# Antibody variants against a RelE/ParE family toxin

The target is a type II toxin-antitoxin system RelE/ParE family toxin from Pseudomonadota.

Target sequence: MRIEWSDEAQLDLVDIQSWIEQSNPRAAETLRAAIASGVGRLSQAPHAFPQGRVVGTREYVVHPNYILIYSIDATVVTVLRLLHARRQYP

Starting antibody Fv, with each chain numbered sequentially: VH: EVQLVESGGGLVQPGGSLRLSCAASGFTLRNYWMHWVRQAPGKGLEWVASINLDLGFISYADSVKGRFTISADTSKNTAYLQMNSLRAEDTAVYYCARGLDYSTYAGYAMAYWGQGTLVTVSS VL: DIQMTQSPSSLSASVGDRVTITCRASQSIKSYLAWYQQKPGKAPKLLIYSASSLQSGVPSRFSGSRSGTDFTLTISSLQPEDFATYYCQQSFRAPLTFGQGTKVEIK

Computed backbone of the complex, before any changes:
Amino acid sequence: MRIEWSDEAQLDLVDIQSWIEQSNPRAAETLRAAIASGVGRLSQAPHAFPQGRVVGTREYVVHPNYILIYSIDATVVTVLRLLHARRQYP
Amino acid sequence: EVQLVESGGGLVQPGGSLRLSCAASGFTLRNYWMHWVRQAPGKGLEWVASINLDLGFISYADSVKGRFTISADTSKNTAYLQMNSLRAEDTAVYYCARGLDYSTYAGYAMAYWGQGTLVTVSS
Amino acid sequence: DIQMTQSPSSLSASVGDRVTITCRASQSIKSYLAWYQQKPGKAPKLLIYSASSLQSGVPSRFSGSRSGTDFTLTISSLQPEDFATYYCQQSFRAPLTFGQGTKVEIK
Repeated sequence: MRIEWSDEAQLDLVDIQSWIEQSNPRAAETLRAAIASGVGRLSQAPHAFPQGRVVGTREYVVHPNYILIYSIDATVVTVLRLLHARRQYP
Repeated sequence: EVQLVESGGGLVQPGGSLRLSCAASGFTLRNYWMHWVRQAPGKGLEWVASINLDLGFISYADSVKGRFTISADTSKNTAYLQMNSLRAEDTAVYYCARGLDYSTYAGYAMAYWGQGTLVTVSS
Repeated sequence: DIQMTQSPSSLSASVGDRVTITCRASQSIKSYLAWYQQKPGKAPKLLIYSASSLQSGVPSRFSGSRSGTDFTLTISSLQPEDFATYYCQQSFRAPLTFGQGTKVEIK
């Protein structure tokens, strides 16, 4: 299935990556690779992960400290948020 | 060596369509940020669109949203810009560019550029 | 959107001069700024990324620096091949934005 990122999720990624890259560029690269791998799994098996706390969403732990919040519609998987695991959500 | 070759430019009437291609060699396109940047005659550089297939990221400049579509075909190692509902202000040389590396921020710095292809929108 | 204000729009200089071009971001972009050189009829060439990192193959007379949201490209001793137009670009987030350019001309 095709993957899309909401505007909010794009900003989430920018905020997280820029924060990490300033102090630890290798950790930022590792996280990007984990997210890319996780997005690949969502594309192939979008229903494989738990239903989320918000109705109509699912949650995927892409990294021990980070969760993708996503939805599935027809042929598109939309990444709605990328959140630190300790962050309050919703 | 990294190479980018644009094609598909030409003369088109307002309201028309063109599809630009950016044939990539020397690297695997899916792993990098790819960008389209345009430059109107005698003017500065204007970002148009970006794609990262690994992340599933696609973004557009406001001036082209709803009219232009960026895509890529990994089997051909080629990026595309489908341009619909063309306007006179879309007249420019269109460059494709590749980011420096995988990271989001280094990828937005545009390390490799094609030669450009001219799009002229004129009645 | 992040606006990039570049100054001056043009300057005249002689071979051997120290040339300074500035770029200001309308909001924080941290160090995510790139500098490009463009000659007539050619594609832009990346000089500096991440505000101060020199791209491979770029002469060491080019340098970049940052102070808050103010960024500077310096050419320590201008050479004949350096007469061109220079652009800054914020590489922080979409929509990606360029400064309007600085044309460096022979005096």

All structures and binding effects here are computed rather than measured, so they may be mistaken.

1. Heavy Y102P+S103R, in CDR-H3, is predicted to be damaging relative to the starting design, our first reference. In that design, the backbone of heavy Y102 hydrogen-bonds to target R32, while heavy S103 only grazes target E21 and R32. The variant has no reliable pose. Proline may distort the loop, and arginine may be repelled by target R32, but their effects cannot be separated.

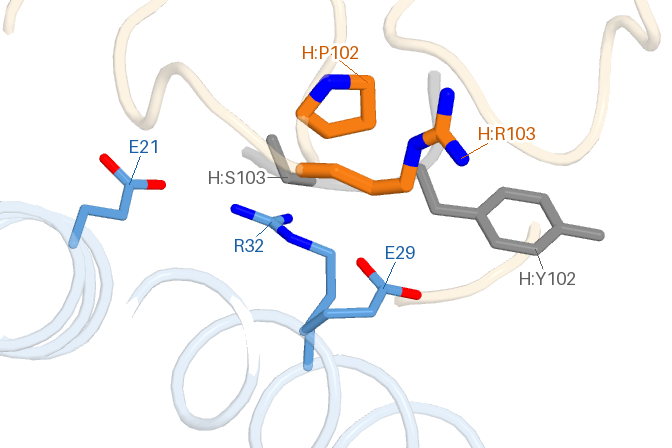
Heavy Y102P+S103R near target E21, E29 and R32, with old side chains in gray, new ones in orange and target residues in blue. Each close-up shows one of several predicted models, with close polar atoms joined by dashes; only those that persist from model to model count as bonds in the text.

2. With heavy N52D, in CDR-H2, computed binding goes down. The asparagine makes only marginal contact with target R32. A negative charge near an arginine might seem attractive, yet the variant cannot be placed confidently on the target, and the contacts do not explain why.

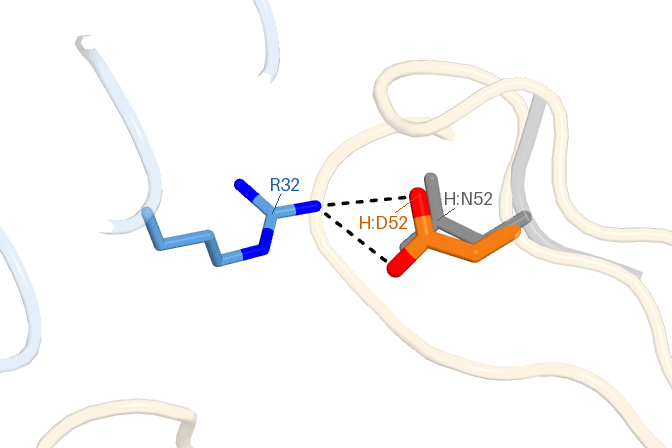
Heavy N52D beside target R32.

3. The calculation strongly disfavors heavy F57S+Y102L. Heavy F57, in CDR-H2, rests against target W5, on a strand, and target Q10 and L13, on a helix. Serine is too small and polar to offer a similar surface, which may be why no dependable pose emerges. The leucine replaces the residue whose backbone bonds to target R32, so it could also contribute.

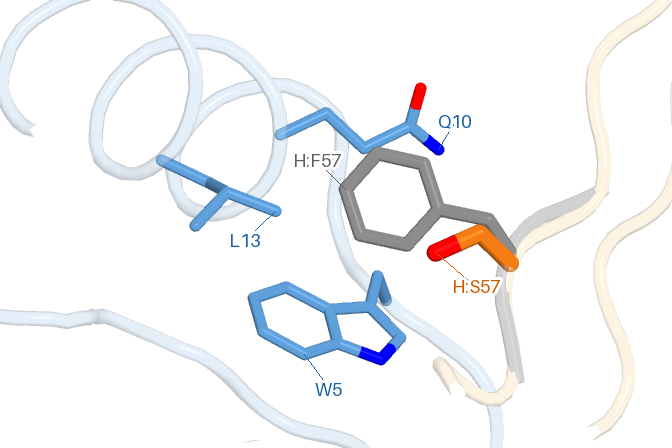
Heavy F57S with target W5, Q10 and L13, the variant laid onto the reference pose.

4. Heavy F57L+Y102T is predicted to be highly advantageous. Heavy L57 still packs against target W5 and Q10, though no longer against L13. Heavy T102 has no steady contact, so the backbone bond to target R32 is absent. Leucine may fit more comfortably than the ring, or threonine may suit the loop better, but the contacts do not account for the gain and neither substitution can take sole credit. Both enter the new reference.

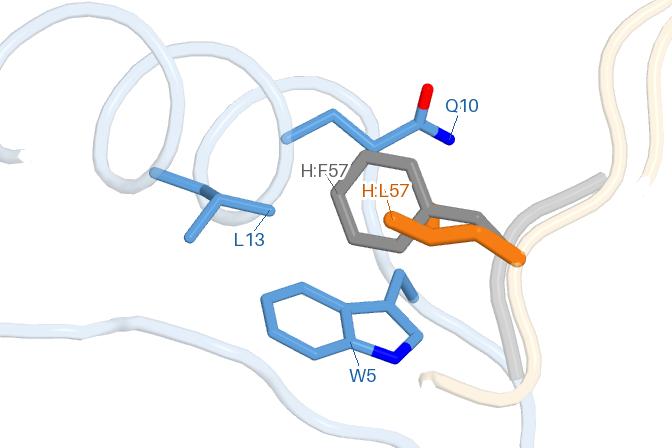
Heavy F57L with target W5, Q10 and L13.

5. Computed binding goes up with heavy Y105H, in CDR-H3. In the reference, the tyrosine hydrogen-bonds to the backbone of target L13 and V14 and lies against V14, Q17 and S18. Histidine gives up those bonds but keeps the packing, and adds both packing and a hydrogen bond with target E21. The backbone bond from heavy T102 to target R32 also appears. A smaller ring with polar nitrogens seems to suit this partly polar helix face, and the substitution is carried forward.

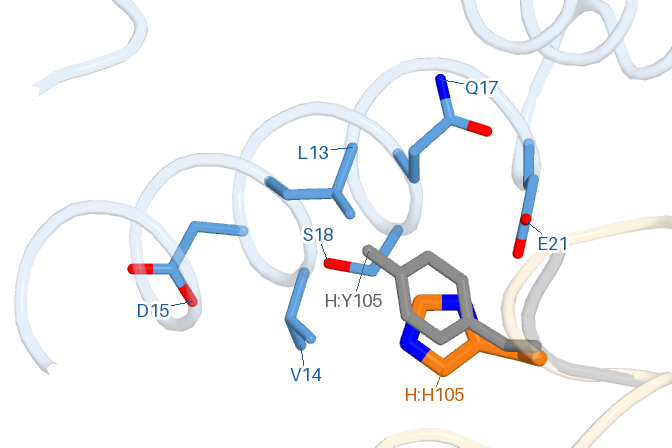
Heavy Y105H with target L13, V14, D15, Q17, S18 and E21.

6. Light Y32H, in CDR-L1, is disfavored by the calculation. The tyrosine packs against target S18 and hydrogen-bonds to E21, whereas histidine only hydrogen-bonds to S18, probably being too short to do both jobs. Heavy D54 gains a salt bridge with target R32, but CDR-H3 loses the bonds from heavy T102 to target R32 and heavy T104 to target Q17, along with the packing of heavy H105 on target E21.

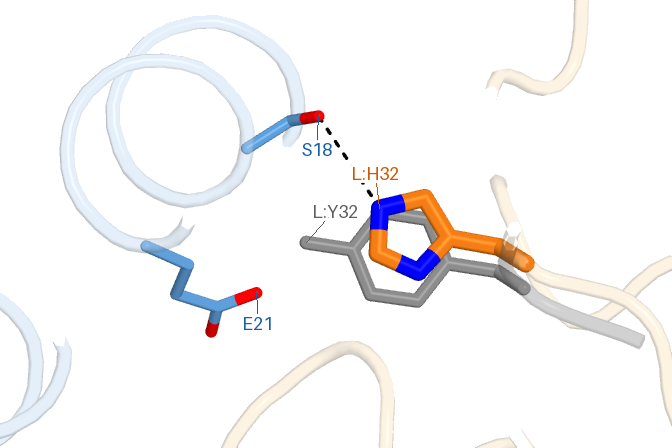
Light Y32H with target S18 and E21.

7. For heavy Y108L, in CDR-H3, computed binding falls sharply. The tyrosine only brushes target V14, yet with leucine the pose becomes uncertain. So slight a contact does not explain the loss. The ring may instead support the loop or its fit against the light chain.

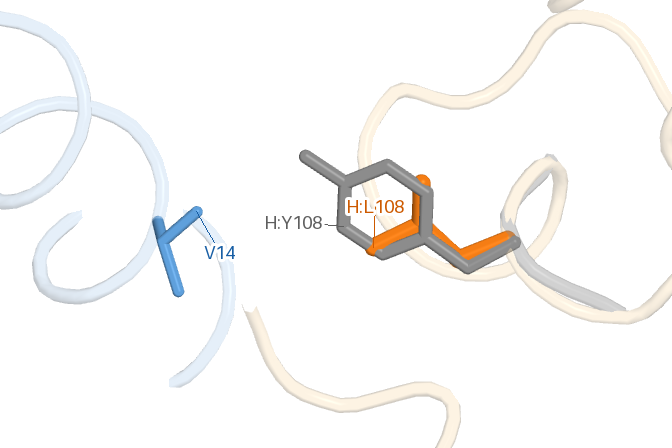
Heavy Y108L near target V14, the variant laid onto the reference pose.

8. Heavy L57P is predicted to be very damaging. Proline touches target W5 and Q10 just as leucine does. Nearby, heavy L55 gains packing on target R32 and the backbone of heavy I58 bonds to target Q10. However, the same CDR-H3 contacts disappear as in variant 6. The rigid proline may reshape CDR-H2 and shift the antibody at the expense of its neighboring loop.

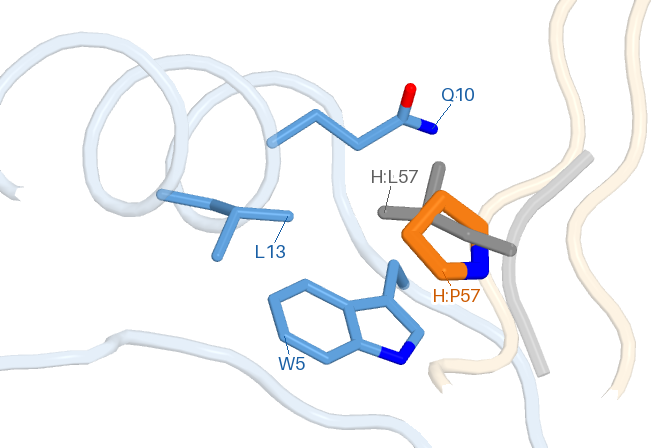
Heavy L57P with target W5, Q10 and L13.

9. Heavy L57V+light Y32R is strongly disfavored by the calculation. Valine retains the packing on target W5 and Q10. The arginine packs against and hydrogen-bonds to target S18 and forms a salt bridge with E21, while heavy D54 and L55 gain contacts with target R32. Against this, hydrogen bonds are lost from heavy T102 to target R32, heavy T104 to target Q17 and light K30 to target S18. The new contacts apparently fail to compensate, though this variant alone cannot assign the blame.

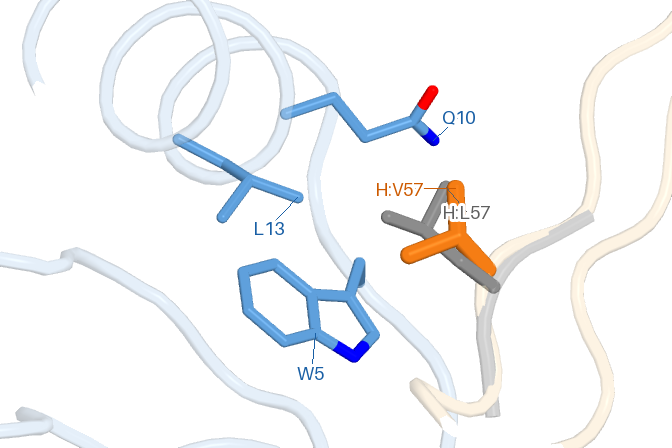
Heavy L57V with target W5, Q10 and L13.

10. Computed binding drops steeply with heavy L55W+light F92L. Heavy L55, in CDR-H2, packs against target I35 and A36 and makes a backbone hydrogen bond to W5. Light F92, in CDR-L3, lies against target V14. The variant yields no trustworthy pose. Tryptophan may be too bulky for the leucine's place, and the smaller light-chain residue may cover V14 less well; either or both could be responsible.

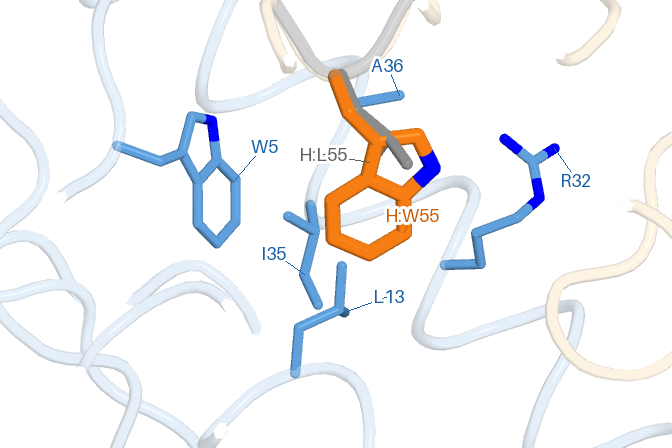
Heavy L55W with target W5, L13, R32, I35 and A36, the variant laid onto the reference pose.

11. Light Y32G is predicted to do severe damage. Glycine has no side chain to replace the tyrosine's contacts with target S18 and E21, and makes no steady contact itself. Heavy T104 also loses its bond to target Q17, heavy H105 its packing on target V14, and light K30 its packing on target S18. This suggests that the tyrosine helps seat both chains along the helix.

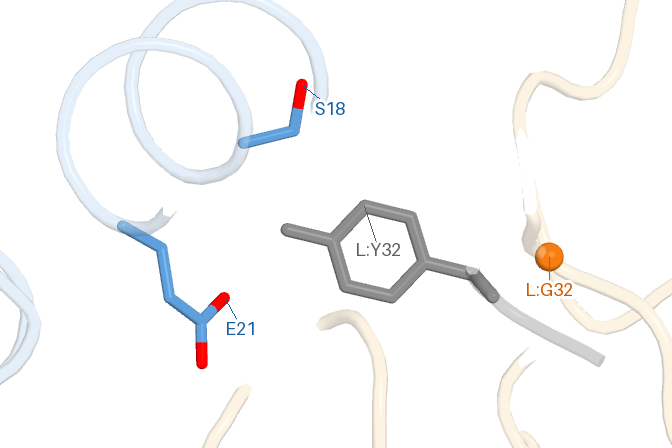
Light Y32G with target S18 and E21.

12. The calculation weighs heavily against heavy L55Q. Leucine offers a nonpolar surface to target I35 and A36 while its backbone bonds to W5; with glutamine, no convincing pose is found. Glutamine is of broadly similar size, so the likely problem is a polar amide in a hydrophobic spot. Together with variant 10, this hints that both shape and polarity matter here.

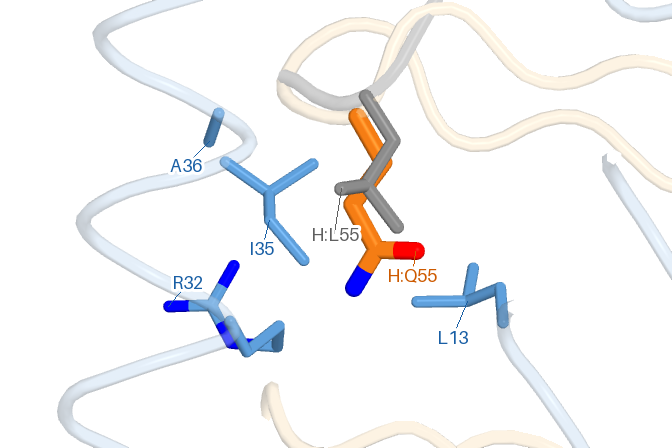
Heavy L55Q with target L13, R32, I35 and A36, the variant laid onto the reference pose.

13. With heavy L57I+light Y32N, computed binding goes down a long way. Isoleucine preserves the packing on target W5 and Q10, but the short asparagine makes no lasting contact in place of the tyrosine's with S18 and E21. Light K30 leaves target S18 for a salt bridge with target D15, heavy D54 pairs with target R32, and heavy T104 loses its bond to target Q17. The resemblance to variant 11 points toward the missing tyrosine, although isoleucine is not cleared.

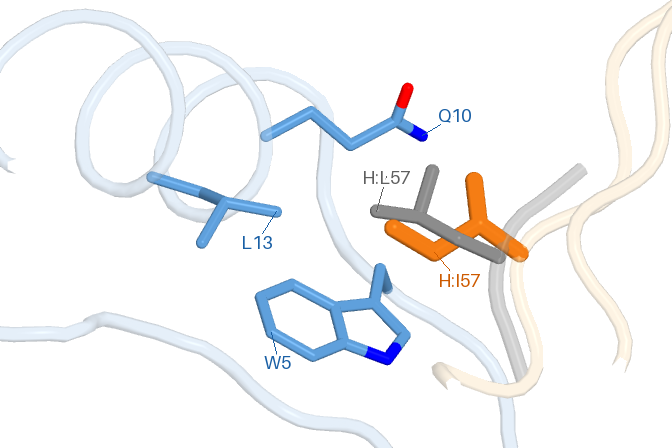
Heavy L57I with target W5, Q10 and L13.

14. Heavy T104Y, in CDR-H3, is favored by the calculation. Threonine packs against and hydrogen-bonds to target Q17. Tyrosine gives up the bond but spreads across target L13, V14 and Q17, and heavy L55 gains packing on target R32. Covering this largely hydrophobic patch plausibly outweighs the lost bond, as well as the lost packing of heavy H105 on target E21 and light R93 on target L11. This variant becomes the reference.

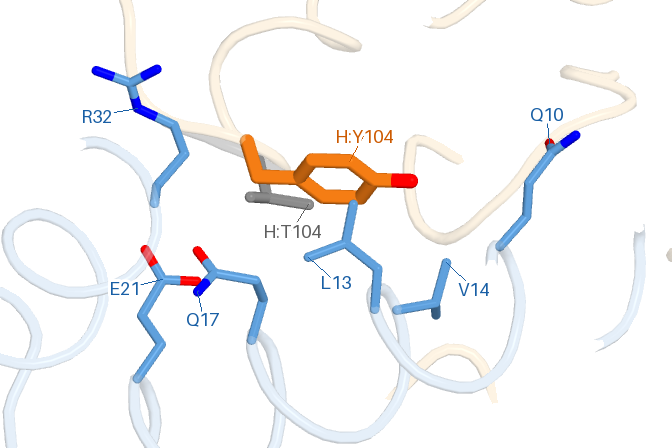
Heavy T104Y with target Q10, L13, V14, Q17, E21 and R32.

15. Light Y32R, now on its own, is predicted to be highly damaging. The tyrosine packs against target S18 and E21 and hydrogen-bonds to E21. Arginine offers only a salt bridge with E21, and light K30 loses both its bond and its packing with target S18. Complementary charge seems a poor replacement for the ring's fit, which may also explain much of the loss in variant 9.

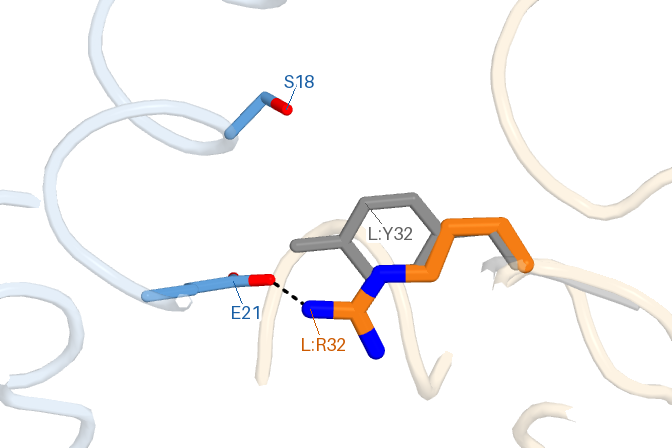
Light Y32R with target S18 and E21.

16. Heavy L57D sends computed binding sharply down. The leucine's packing on target W5 and Q10 disappears, and the antibody adopts a different pose in which the aspartate merely skims target W19. Burying a charge against the tryptophan would be costly, which could explain why the original arrangement is abandoned.

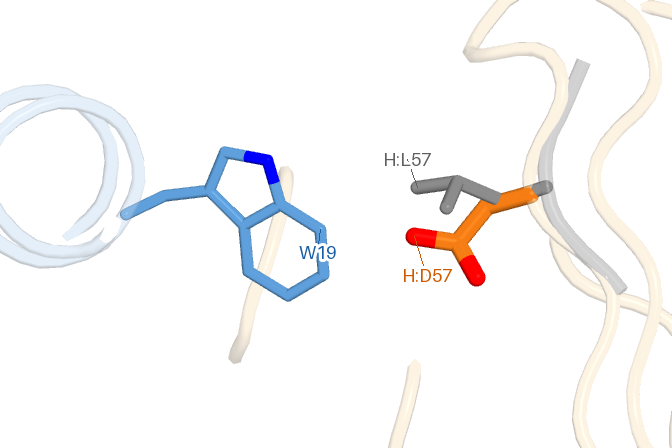
Heavy L57D with target W19, the reference antibody laid onto the variant's pose.

17. Heavy D54V, in CDR-H2, is predicted to be tolerated, with essentially no change. Aspartate and valine both pack against target A36, so this contact appears not to need a charge. With no clear gain, the reference keeps its aspartate.

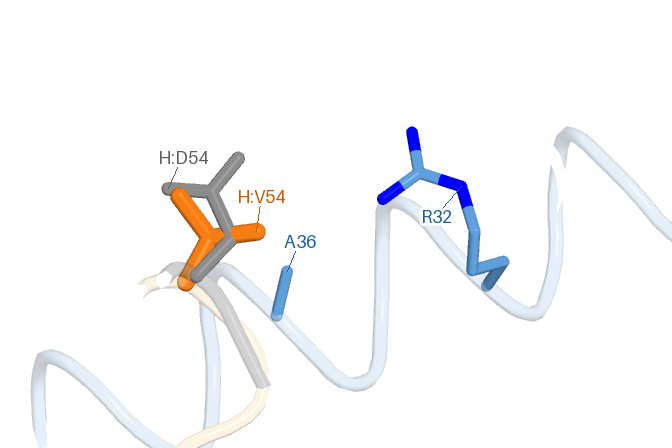
Heavy D54V with target R32 and A36.

18. Heavy Y104T+light Y32P is markedly disfavored by the calculation. Threonine keeps the packing on target Q17 but leaves L13 and V14, undoing the substitution of variant 14. Proline makes no steady contact where the light-chain tyrosine meets target S18 and E21, and light K30 lets go of S18 too. Heavy D54 gains a salt bridge with target R32, and heavy T102 packs on R32 and bonds to target E29, but these do not make up the difference. Earlier variants suggest that both tyrosines are missed.

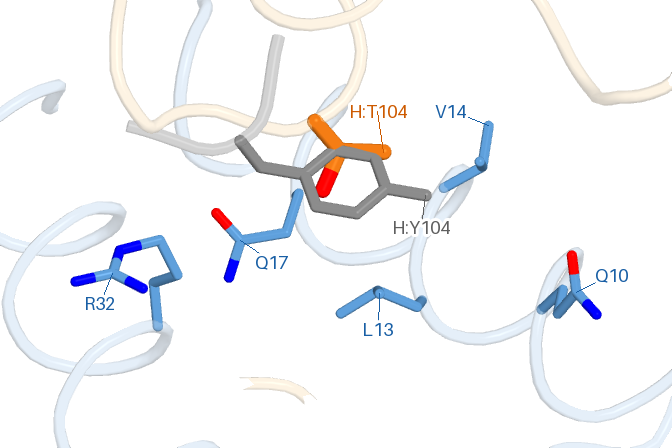
Heavy Y104T with target Q10, L13, V14, Q17 and R32.

The best design overall is variant 14, which carries heavy F57L+Y102T+T104Y+Y105H. It is predicted to bind far better than the starting design, and its interface is modelled with confidence.

Final sequence: VH: EVQLVESGGGLVQPGGSLRLSCAASGFTLRNYWMHWVRQAPGKGLEWVASINLDLGLISYADSVKGRFTISADTSKNTAYLQMNSLRAEDTAVYYCARGLDTSYHAGYAMAYWGQGTLVTVSS VL: DIQMTQSPSSLSASVGDRVTITCRASQSIKSYLAWYQQKPGKAPKLLIYSASSLQSGVPSRFSGSRSGTDFTLTISSLQPEDFATYYCQQSFRAPLTFGQGTKVEIK

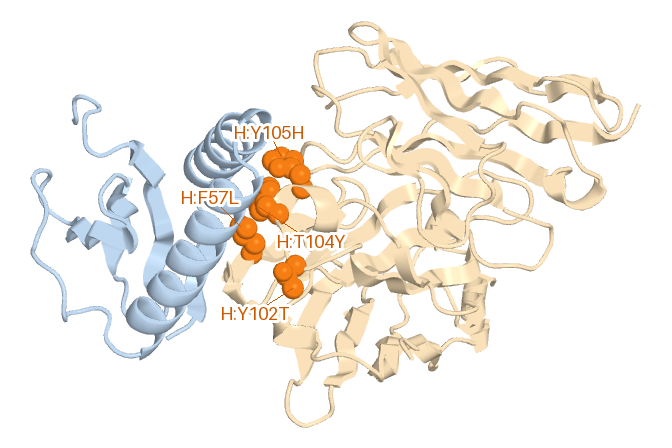
The final complex, with the target in pale blue, the antibody in pale orange and side chains that differ from the start as orange spheres.

For this target, the predictions favor nonpolar side chains of moderate size in CDR-H2. Heavy L55 covers target R32, I35 and A36 and bonds through its backbone to W5, while heavy L57 packs against target W5 and Q10. Glutamine at heavy 55 and proline or aspartate at heavy 57 are best avoided. Heavy 54 accepts either aspartate or valine.

Along the target helix from L13 to E21, the predictions favor rings: tyrosine at heavy 104 over L13, V14 and Q17, histidine at heavy 105 over V14, Q17 and S18, and tyrosine at light 32 against S18 and E21. Every variant that replaces light Y32 is disfavored. Light K30 adds a bond to target S18, light F92 and R93 pack on target V14, and heavy T102 reaches target R32 through its backbone. Heavy N52 and Y108 are worth keeping despite their slight contacts. New salt bridges repeatedly appear in disfavored variants, so the calculation gives no reason to trade well-fitted packing for them.